# An antibody against a helical face of a DUF86 protein

The antibody Fv in this series covered a mostly helical surface of a DUF86 domain-containing protein, where charged side chains lay among hydrophobic ones.

Target sequence: MKREYKLYIRDIHDSIVKIDEFVAGMNYDKFSKDTKTSDAVVRRLEIIGEASKNVPRDVKLKYKTIPWADMSKMRDKIAHDYFGINLMIVWKVIREELPGLQSGIAEILRQMKEKV

Starting antibody: VH: EVQLVQSGAEVKKPGSSVKVSCKASGGSFSESATSWVRQAPGQGLEWMGAIFGILNTTNYAQKFQGRVTITADESTSTAYMELSSLRSEDTAVYYCARLDYGGPGQDYWGQGTLVTVSS VL: NFMLTQPHSVSESPGKTVTISCTRSSGSIRSAPVQWYQQRPGSAPTTVIYEGSSRASGVPDRFSGSIDSSSNSASLTISGLKTEDEADYYCQSQDFSENYYVFGGGTKLTVL

Modelled complex:
């Protein structure tokens, strides 16, 4: 269990790093027209959501500044309606919210004495 | 069209706290980020931090880390910025802003709130 | 984090052209979009240019923005200056790695 949850924290961190790499140098117009990139980003956001669901409650209570509940609902938040993925919502998440999350998650890994 | 209306001017003593509100009308509150930017008299714009509406993450400029708290109440479409341990250097006009609301180039700013810190 | 450096002031006569520079201290100016804001005394800022060169809605085409990678800078150019253009101008960019917004120091434009 304790070893397993470190892997979930690692998965969140690595997925955020990968998303940043995928969208480097893009604006929304380019992102919305690049189906390969947007599909890869959505997959990584889903990994973040699933990993967040598996982080133990005591860890979530220790790191209360991380929005674990909202992250766990990632699929619902990006799928806004039954027509599929809302790419503007995806873009806002990756541009505006993931960079601050990356810093918070990296601090958790440092406190676990994990390589960041 | 989005309109941001901020709470009124305040006069505060050193060591106290201030909490400025920013109420949005029109548009979706839950999908928008709210940034807080201040401007001291005769000085430039200084970003303090933001709250982001999709995951409810916050981020603060390092200068304000530990003194600023930004929150939001979706039910009232209102964001708040609280600055503690006030000192005279905190005298400024405080703006809320929604940048890239609805897409690039659709920025909205509140009217500003003057906070004066004096003995 | 990085700084954005602007000249403190510029002035020019009506009908002429000015260019306001915005130089990034570290990292590439192209690593994030650059916005330009206009602020008149007693008023909140308004967007004139976003994403380096795009004009905000309602902004005249005499306002233009550009990016120069070799000098690591952005520029706001205002041609056909009018007295109504007299204002403070701020560039703004972002540090994507830490999600910090950074404003330039501001430039006071005087139209004489």
């Amino acid at each position: 269990m304790k070893r397993e949850y470190k892997l979930y924290i690692r998965d969140i961190h690595d997925s955020i790093v990968k998303i940043d790499e995928f969208v480097a140098g893009m604006n929304y117009d380019k992102f919305s027209k690049d189906t390969k990139t947007s599909d890869a980003v959505v997959r990584r956001l889903e990994i973040i959501g699933e990993a967040s669901k598996n982080v133990p409650r005591d860890v979530k209570l220790k790191y209360k500044t991380i929005p674990w509940a909202d992250m766990s609902k990632m699929r619902d938040k990006i799928a806004h309606d039954y027509f599929g993925i809302n790419l503007m919502i995806v873009w806002k998440v990756i541009r505006e919210e993931l960079p601050g999350l990356q810093s918070g998650i990296a601090e958790i890994l440092r406190q676990m004495k994990e390589k960041v | 069209e989005v309109q941001l209306v901020q709470s009124g001017a305040e006069v505060k003593k050193p060591g106290s706290s201030v909490k400025v509100s920013c109420k949005a009308s029109g548009g979706s509150f839950s999908e928008s980020a709210t940034s807080w930017v201040r401007q001291a008299p005769g000085q430039g714009l200084e970003w303090m931090g933001a709250i982001f509406g999709i995951l409810n993450t916050t981020n603060y400029a390092q200068k304000f880390q530990g003194r600023v708290t930004i929150t939001a109440d979706e039910s009232t479409s209102t964001a708040y910025m609280e600055l503690s341990s006030l000192r005279s250097e905190d005298t400024a006009v405080y703006y809320c802003a929604r940048l890239d609301y609805g897409g690039p180039g659709q920025d909205y700013w509140g009217q500003g709130t003057l906070v004066t810190v004096s003995s | 984090n990085f700084m954005l450096t602007q000249p403190h002031s510029v002035s020019e006569s009506p009908g002429k052209t000015v260019t306001i520079s915005c130089t990034r201290s570290s990292g590439s100016i192209r690593s994030a979009p650059v916005q330009w804001y206009q602020q008149r005394p007693g008023s909140a800022p308004t967007t004139v240019i976003y994403e380096g060169s795009s004009r905000a809605s309602g902004v005249p085409d005499r306002f233009s923005g550009s990016i120069d990678s070799s000098s690591n800078s952005a520029s706001l150019t205002i041609s056909g200056l009018k007295t109504e253009d007299e204002a403070d101008y701020y560039c703004q960019s972002q540090d994507f790695s830490e999600n910090y917004y950074v404003f330039g120091g501001g430039t006071k434009l005087t139209v004489l």

Every structure, and every gain, loss or lack of change described here, was computed rather than measured. Antibody residues are marked HC (heavy chain) or LC (light chain), and unmarked residues belong to the target. Numbering is sequential along each chain.

At the start, the CDR-H2 loop lay across target E97 and reached D70 and K77, while CDR-L3 met R95, E96 and P99. Each mutant was made from the best design so far, the current lead, and compared with it.

## CDR-L3 and CDR-H2 around target E96 and E97

The first mutant combined LC F96M and LC E98T. LC F96 had rested against target R95, while LC E98 had no stable partner. Predicted binding improved, and this became the current lead. LC M96 only grazed R95, as LC T98 did P99, so the contacts did not explain the gain.

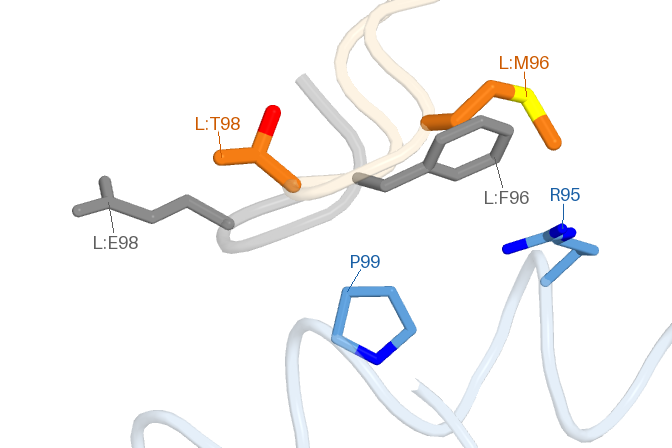
LC F96M and LC E98T beside target R95 and P99, with old side chains gray, new ones orange and target residues blue. Throughout, dashed lines are the polar contacts of just the one model drawn; some don't hold up in repeat predictions, and the text doesn't count them.

Next came HC L55N with HC Y101W. The leucine had lain against target D70 and M74, its backbone hydrogen-bonded to E97, and the tyrosine had brushed E96. Predicted affinity decreased sharply, and the antibody could not be placed reliably. Losing a nonpolar contact or adding a bulky ring could have been responsible.

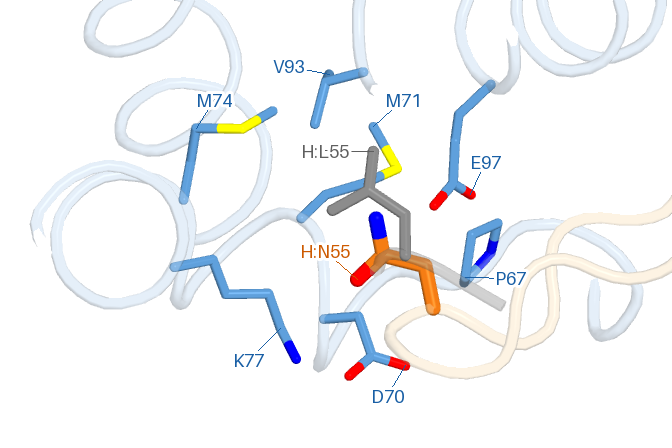
HC L55N, laid onto the earlier pose, near target D70, M74 and E97.

LC N99E was paired with LC Y101D. The asparagine had hydrogen-bonded to the backbone of target E96 and touched P99; the tyrosine had no lasting contact. The pair was predicted to be very harmful, leaving no trustworthy binding geometry. Two added carboxylates near E96 may have been repelled.

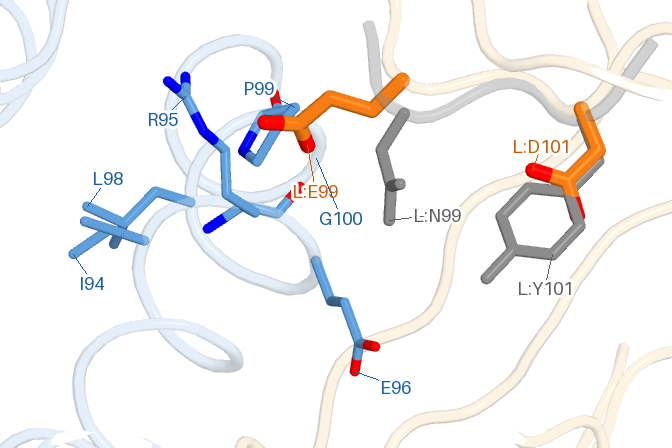
LC N99E and LC Y101D, laid onto the earlier pose, near target R95, E96 and P99.

HC F52R and HC T57L replaced a ring that covered target E96 and E97 and a threonine that touched P67 and hydrogen-bonded to E97. Predicted binding was greatly reduced, and the complex's arrangement was uncertain. Loss of the ring, the hydroxyl or both may have unsettled CDR-H2.

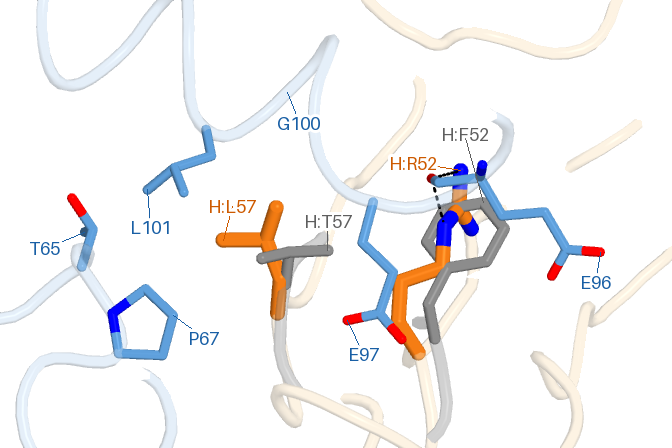
HC F52R and HC T57L with target P67, E96 and E97.

HC F52P removed the same ring, alongside HC N56D, whose asparagine had hydrogen-bonded to target D70 and E97. Predicted affinity fell steeply, with no dependable placement. Proline could have distorted the loop, and aspartate would have faced two acidic residues.

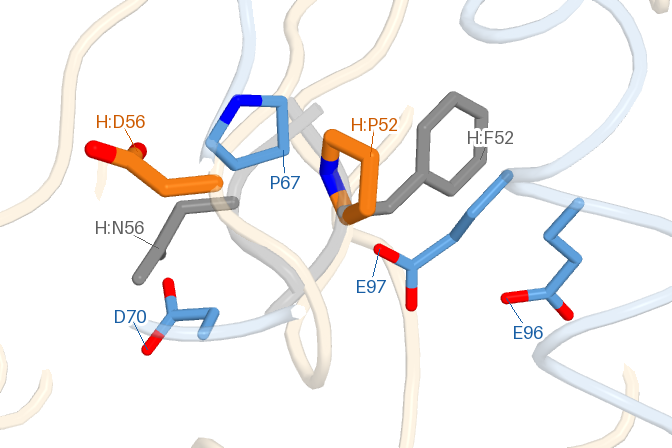
HC F52P and HC N56D with target D70, E96 and E97.

LC M96T and LC Y101K changed a methionine that skimmed target R95 and a tyrosine without a steady partner. Predicted binding improved greatly, making this the current lead. LC K101 formed a salt bridge with E96, and LC T96 lightly touched P99 and Q102. The antibody also shifted: HC G53 gained a backbone hydrogen bond to E97, and HC L55 moved from M74 to M71. Charge complementarity was a plausible reason, consistent with the earlier aspartate at LC 101, though neither substitution was tested alone.

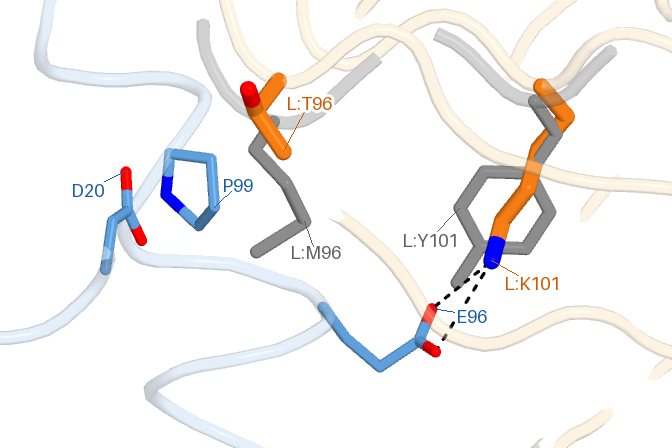
LC M96T and LC Y101K near target D20, E96 and P99, with the old binder laid onto the new pose.

## The flanks near target M88 and G100

HC G103Y and LC P33L altered a glycine whose backbone hydrogen-bonded to target K92 and a proline seated on R95. Predicted binding was strongly reduced. HC Y103 scarcely reached M88, LC L33 made no stable contact, and HC L99 and HC D100 both let go of K92. The larger side chains may have displaced their loops.

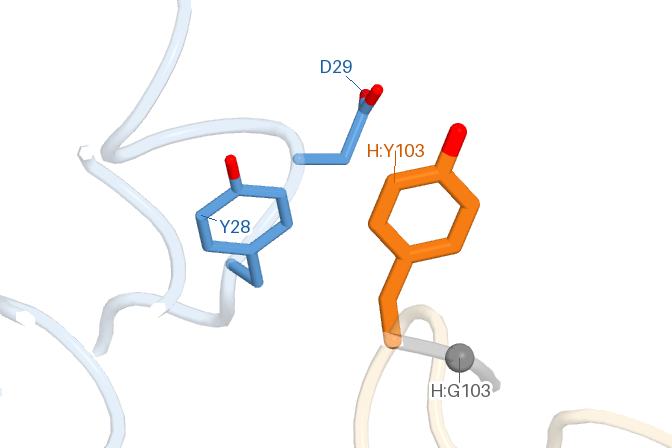
HC G103Y near target Y28 and D29, with the old binder laid onto the new pose.

Another mutant joined HC T57F to HC G103D. In the current lead, the threonine touched only target P67, and the glycine bonded to K92. Predicted affinity decreased greatly. HC F57 met P67 and G100, and HC D103 leaned on M88, but the same CDR-H3 contacts with K92 disappeared. That repetition suggested that HC 103 accommodated larger residues poorly.

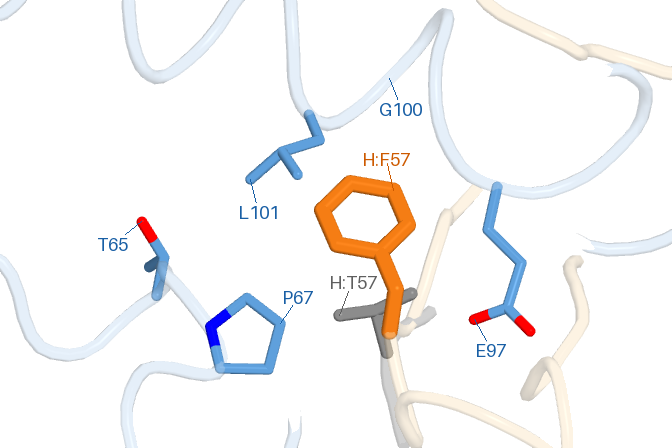
HC T57F beside target P67 and G100.

HC T57F was then combined with LC N99G, replacing the threonine on target P67 and an asparagine that bonded to the E96 backbone and touched P99 and G100. The pair was predicted to be helpful and became the current lead. HC F57 nestled against P67, E97, G100 and L101, while LC G99 made a main-chain hydrogen bond with P99. The ring probably filled space that threonine left open, and glycine may have allowed a closer approach. This cast suspicion on HC G103D in the previous mutant, without proving it responsible.

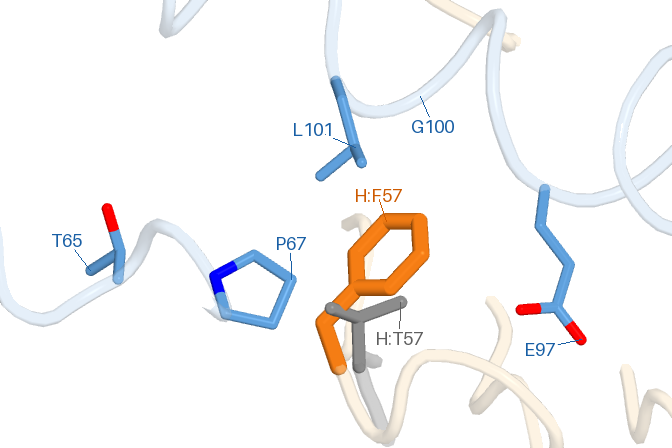
HC T57F among target P67, E97, G100 and L101.

HC N59T and HC G103A changed residues in glancing contact with target G100 and M88, respectively. Predicted binding was essentially unchanged, so the current lead stayed. HC T59 still brushed G100, and HC A103 had no consistent contact. A methyl group at HC 103 was apparently small enough to be tolerated.

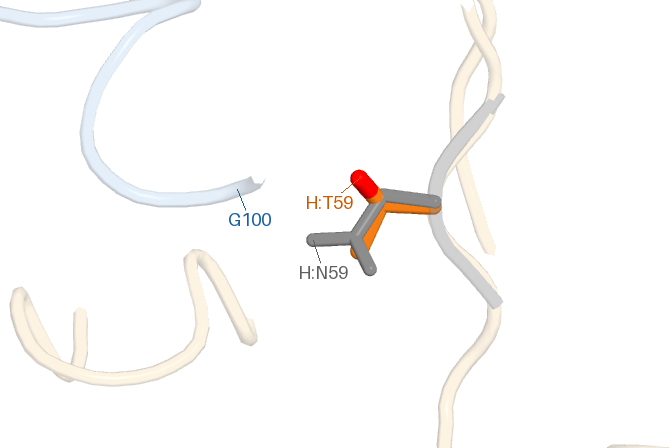
HC N59T next to target G100.

HC N59G removed that same marginal asparagine, while HC L99V shortened a leucine resting on target E96. Together they were predicted to be harmless, and were not kept. HC G59 lost touch with the target, and HC V99 just reached K92 and E96, suggesting that neither original contact contributed much.

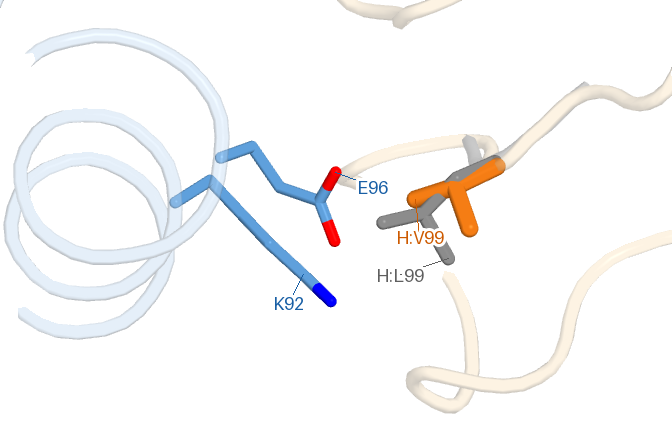
HC L99V with target K92 and E96.

## Hydrophobic CDR-H2 residues and the neighbouring loops

HC I54F came with LC T96S. The isoleucine had contacted target K77, I89, V93 and E97; the threonine had touched D20 and bonded through its backbone to Q102. Predicted affinity hardly moved, and the current lead remained. HC F54 preserved the backbone hydrogen bonds to K77 and E97 and reached I78, while LC S96 hydrogen-bonded to D20. Both replacements seemed to do equivalent work.

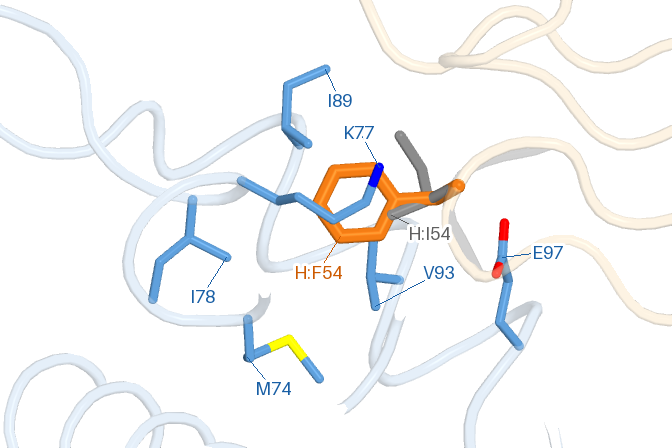
HC I54F among target K77, I78, I89 and V93.

HC F52I and HC G103Y replaced the ring over target E96 and E97 and the glycine beside M88. The combination was predicted to be very harmful. HC I52 still met both glutamates and HC Y103 pressed on M88, but HC G53 lost its hydrogen bond to E97. A branched residue may have been a poor substitute for a flat ring, although the bulk at HC 103 could equally have been the cause.

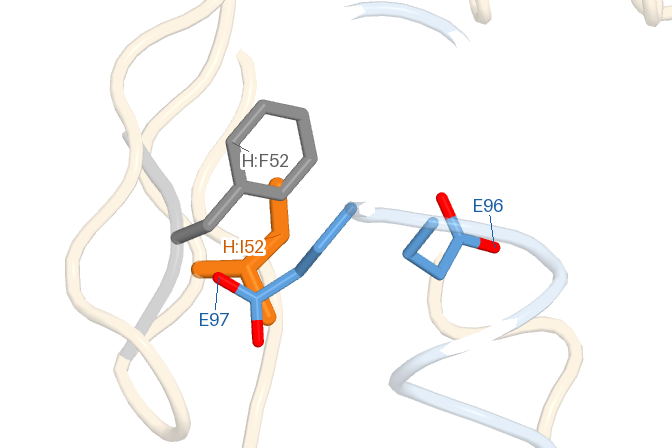
HC F52I against target E96 and E97.

HC F52Y added a hydroxyl to that ring, and LC Q94R replaced a glutamine lying on target P99. Predicted binding was about the same, and neither was carried forward. HC Y52 kept both glutamate contacts. LC R94 bonded to the R95 backbone and formed a salt bridge with E96, but LC K101 lost its own, so one ion pair probably just replaced another.

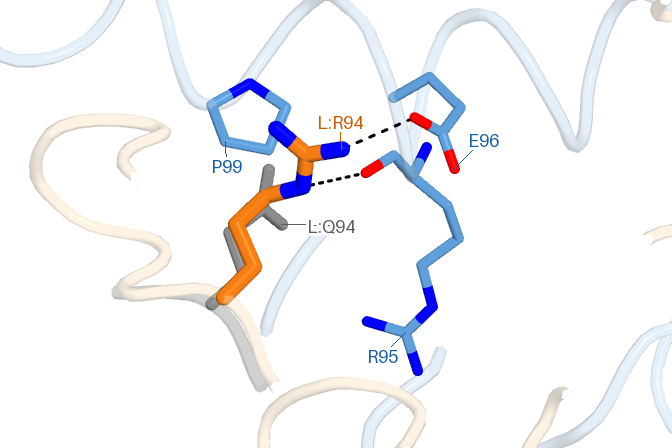
LC Q94R with target R95, E96 and P99.

HC I54F was also tried with HC F57Y, changing the isoleucine against target K77, I89, V93 and E97 and the ring between P67 and L101. The pair was predicted to be harmless but brought no advantage. Both rings retained most of the packing, and HC Y57 hydrogen-bonded to the E97 backbone. New CDR-H3 bonds to K92 may have been offset by those lost at HC G53 and LC G99.

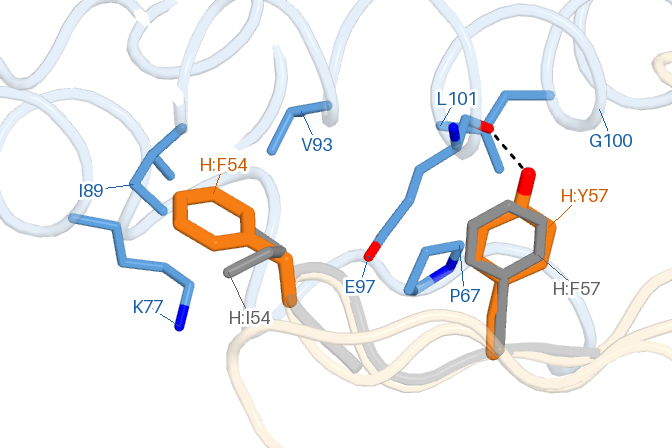
HC I54F and HC F57Y with target P67, K77, V93, E97 and L101.

## The whole interface

The best design was the lead formed by adding HC T57F and LC N99G. It also differed from the start by LC F96T, LC E98T and LC Y101K. Its predicted binding was greatly improved over the start, with a confidently modelled interface.

Final antibody: VH: EVQLVQSGAEVKKPGSSVKVSCKASGGSFSESATSWVRQAPGQGLEWMGAIFGILNFTNYAQKFQGRVTITADESTSTAYMELSSLRSEDTAVYYCARLDYGGPGQDYWGQGTLVTVSS VL: NFMLTQPHSVSESPGKTVTISCTRSSGSIRSAPVQWYQQRPGSAPTTVIYEGSSRASGVPDRFSGSIDSSSNSASLTISGLKTEDEADYYCQSQDTSTGYKVFGGGTKLTVL

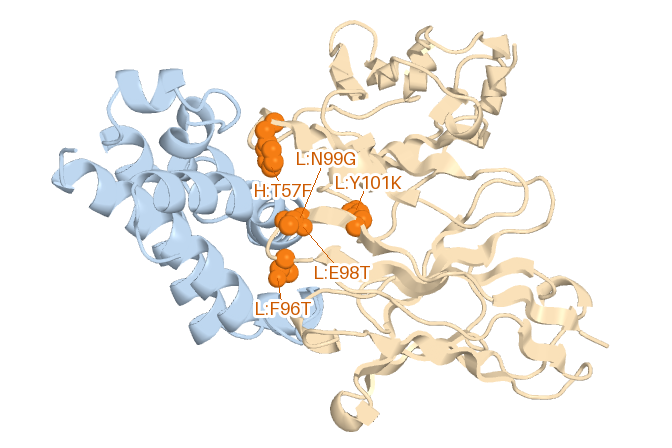
The final complex, with the target pale blue, the antibody pale orange and side chains that differ from the start as orange spheres.

The predictions favored a binder organized around target E96 and E97. In CDR-H2, that meant backbone hydrogen bonds to E97, aromatic rings at HC 52 and HC 57, and a large hydrophobic residue at HC 54, with HC L55 and HC N56 retained. In CDR-L3, they favored a positive partner for E96, as at LC K101, a small hydroxyl-bearing residue at LC 96 and glycine at LC 99. A second cation near E96 added no evident benefit, and HC 59 was permissive.

They disfavored added acids near target D70 and E96, nonaromatic residues at HC 52, and tyrosine or aspartate at HC 103, where glycine or alanine fitted. Because substitutions always came in pairs, each of these single-position preferences remained an inference.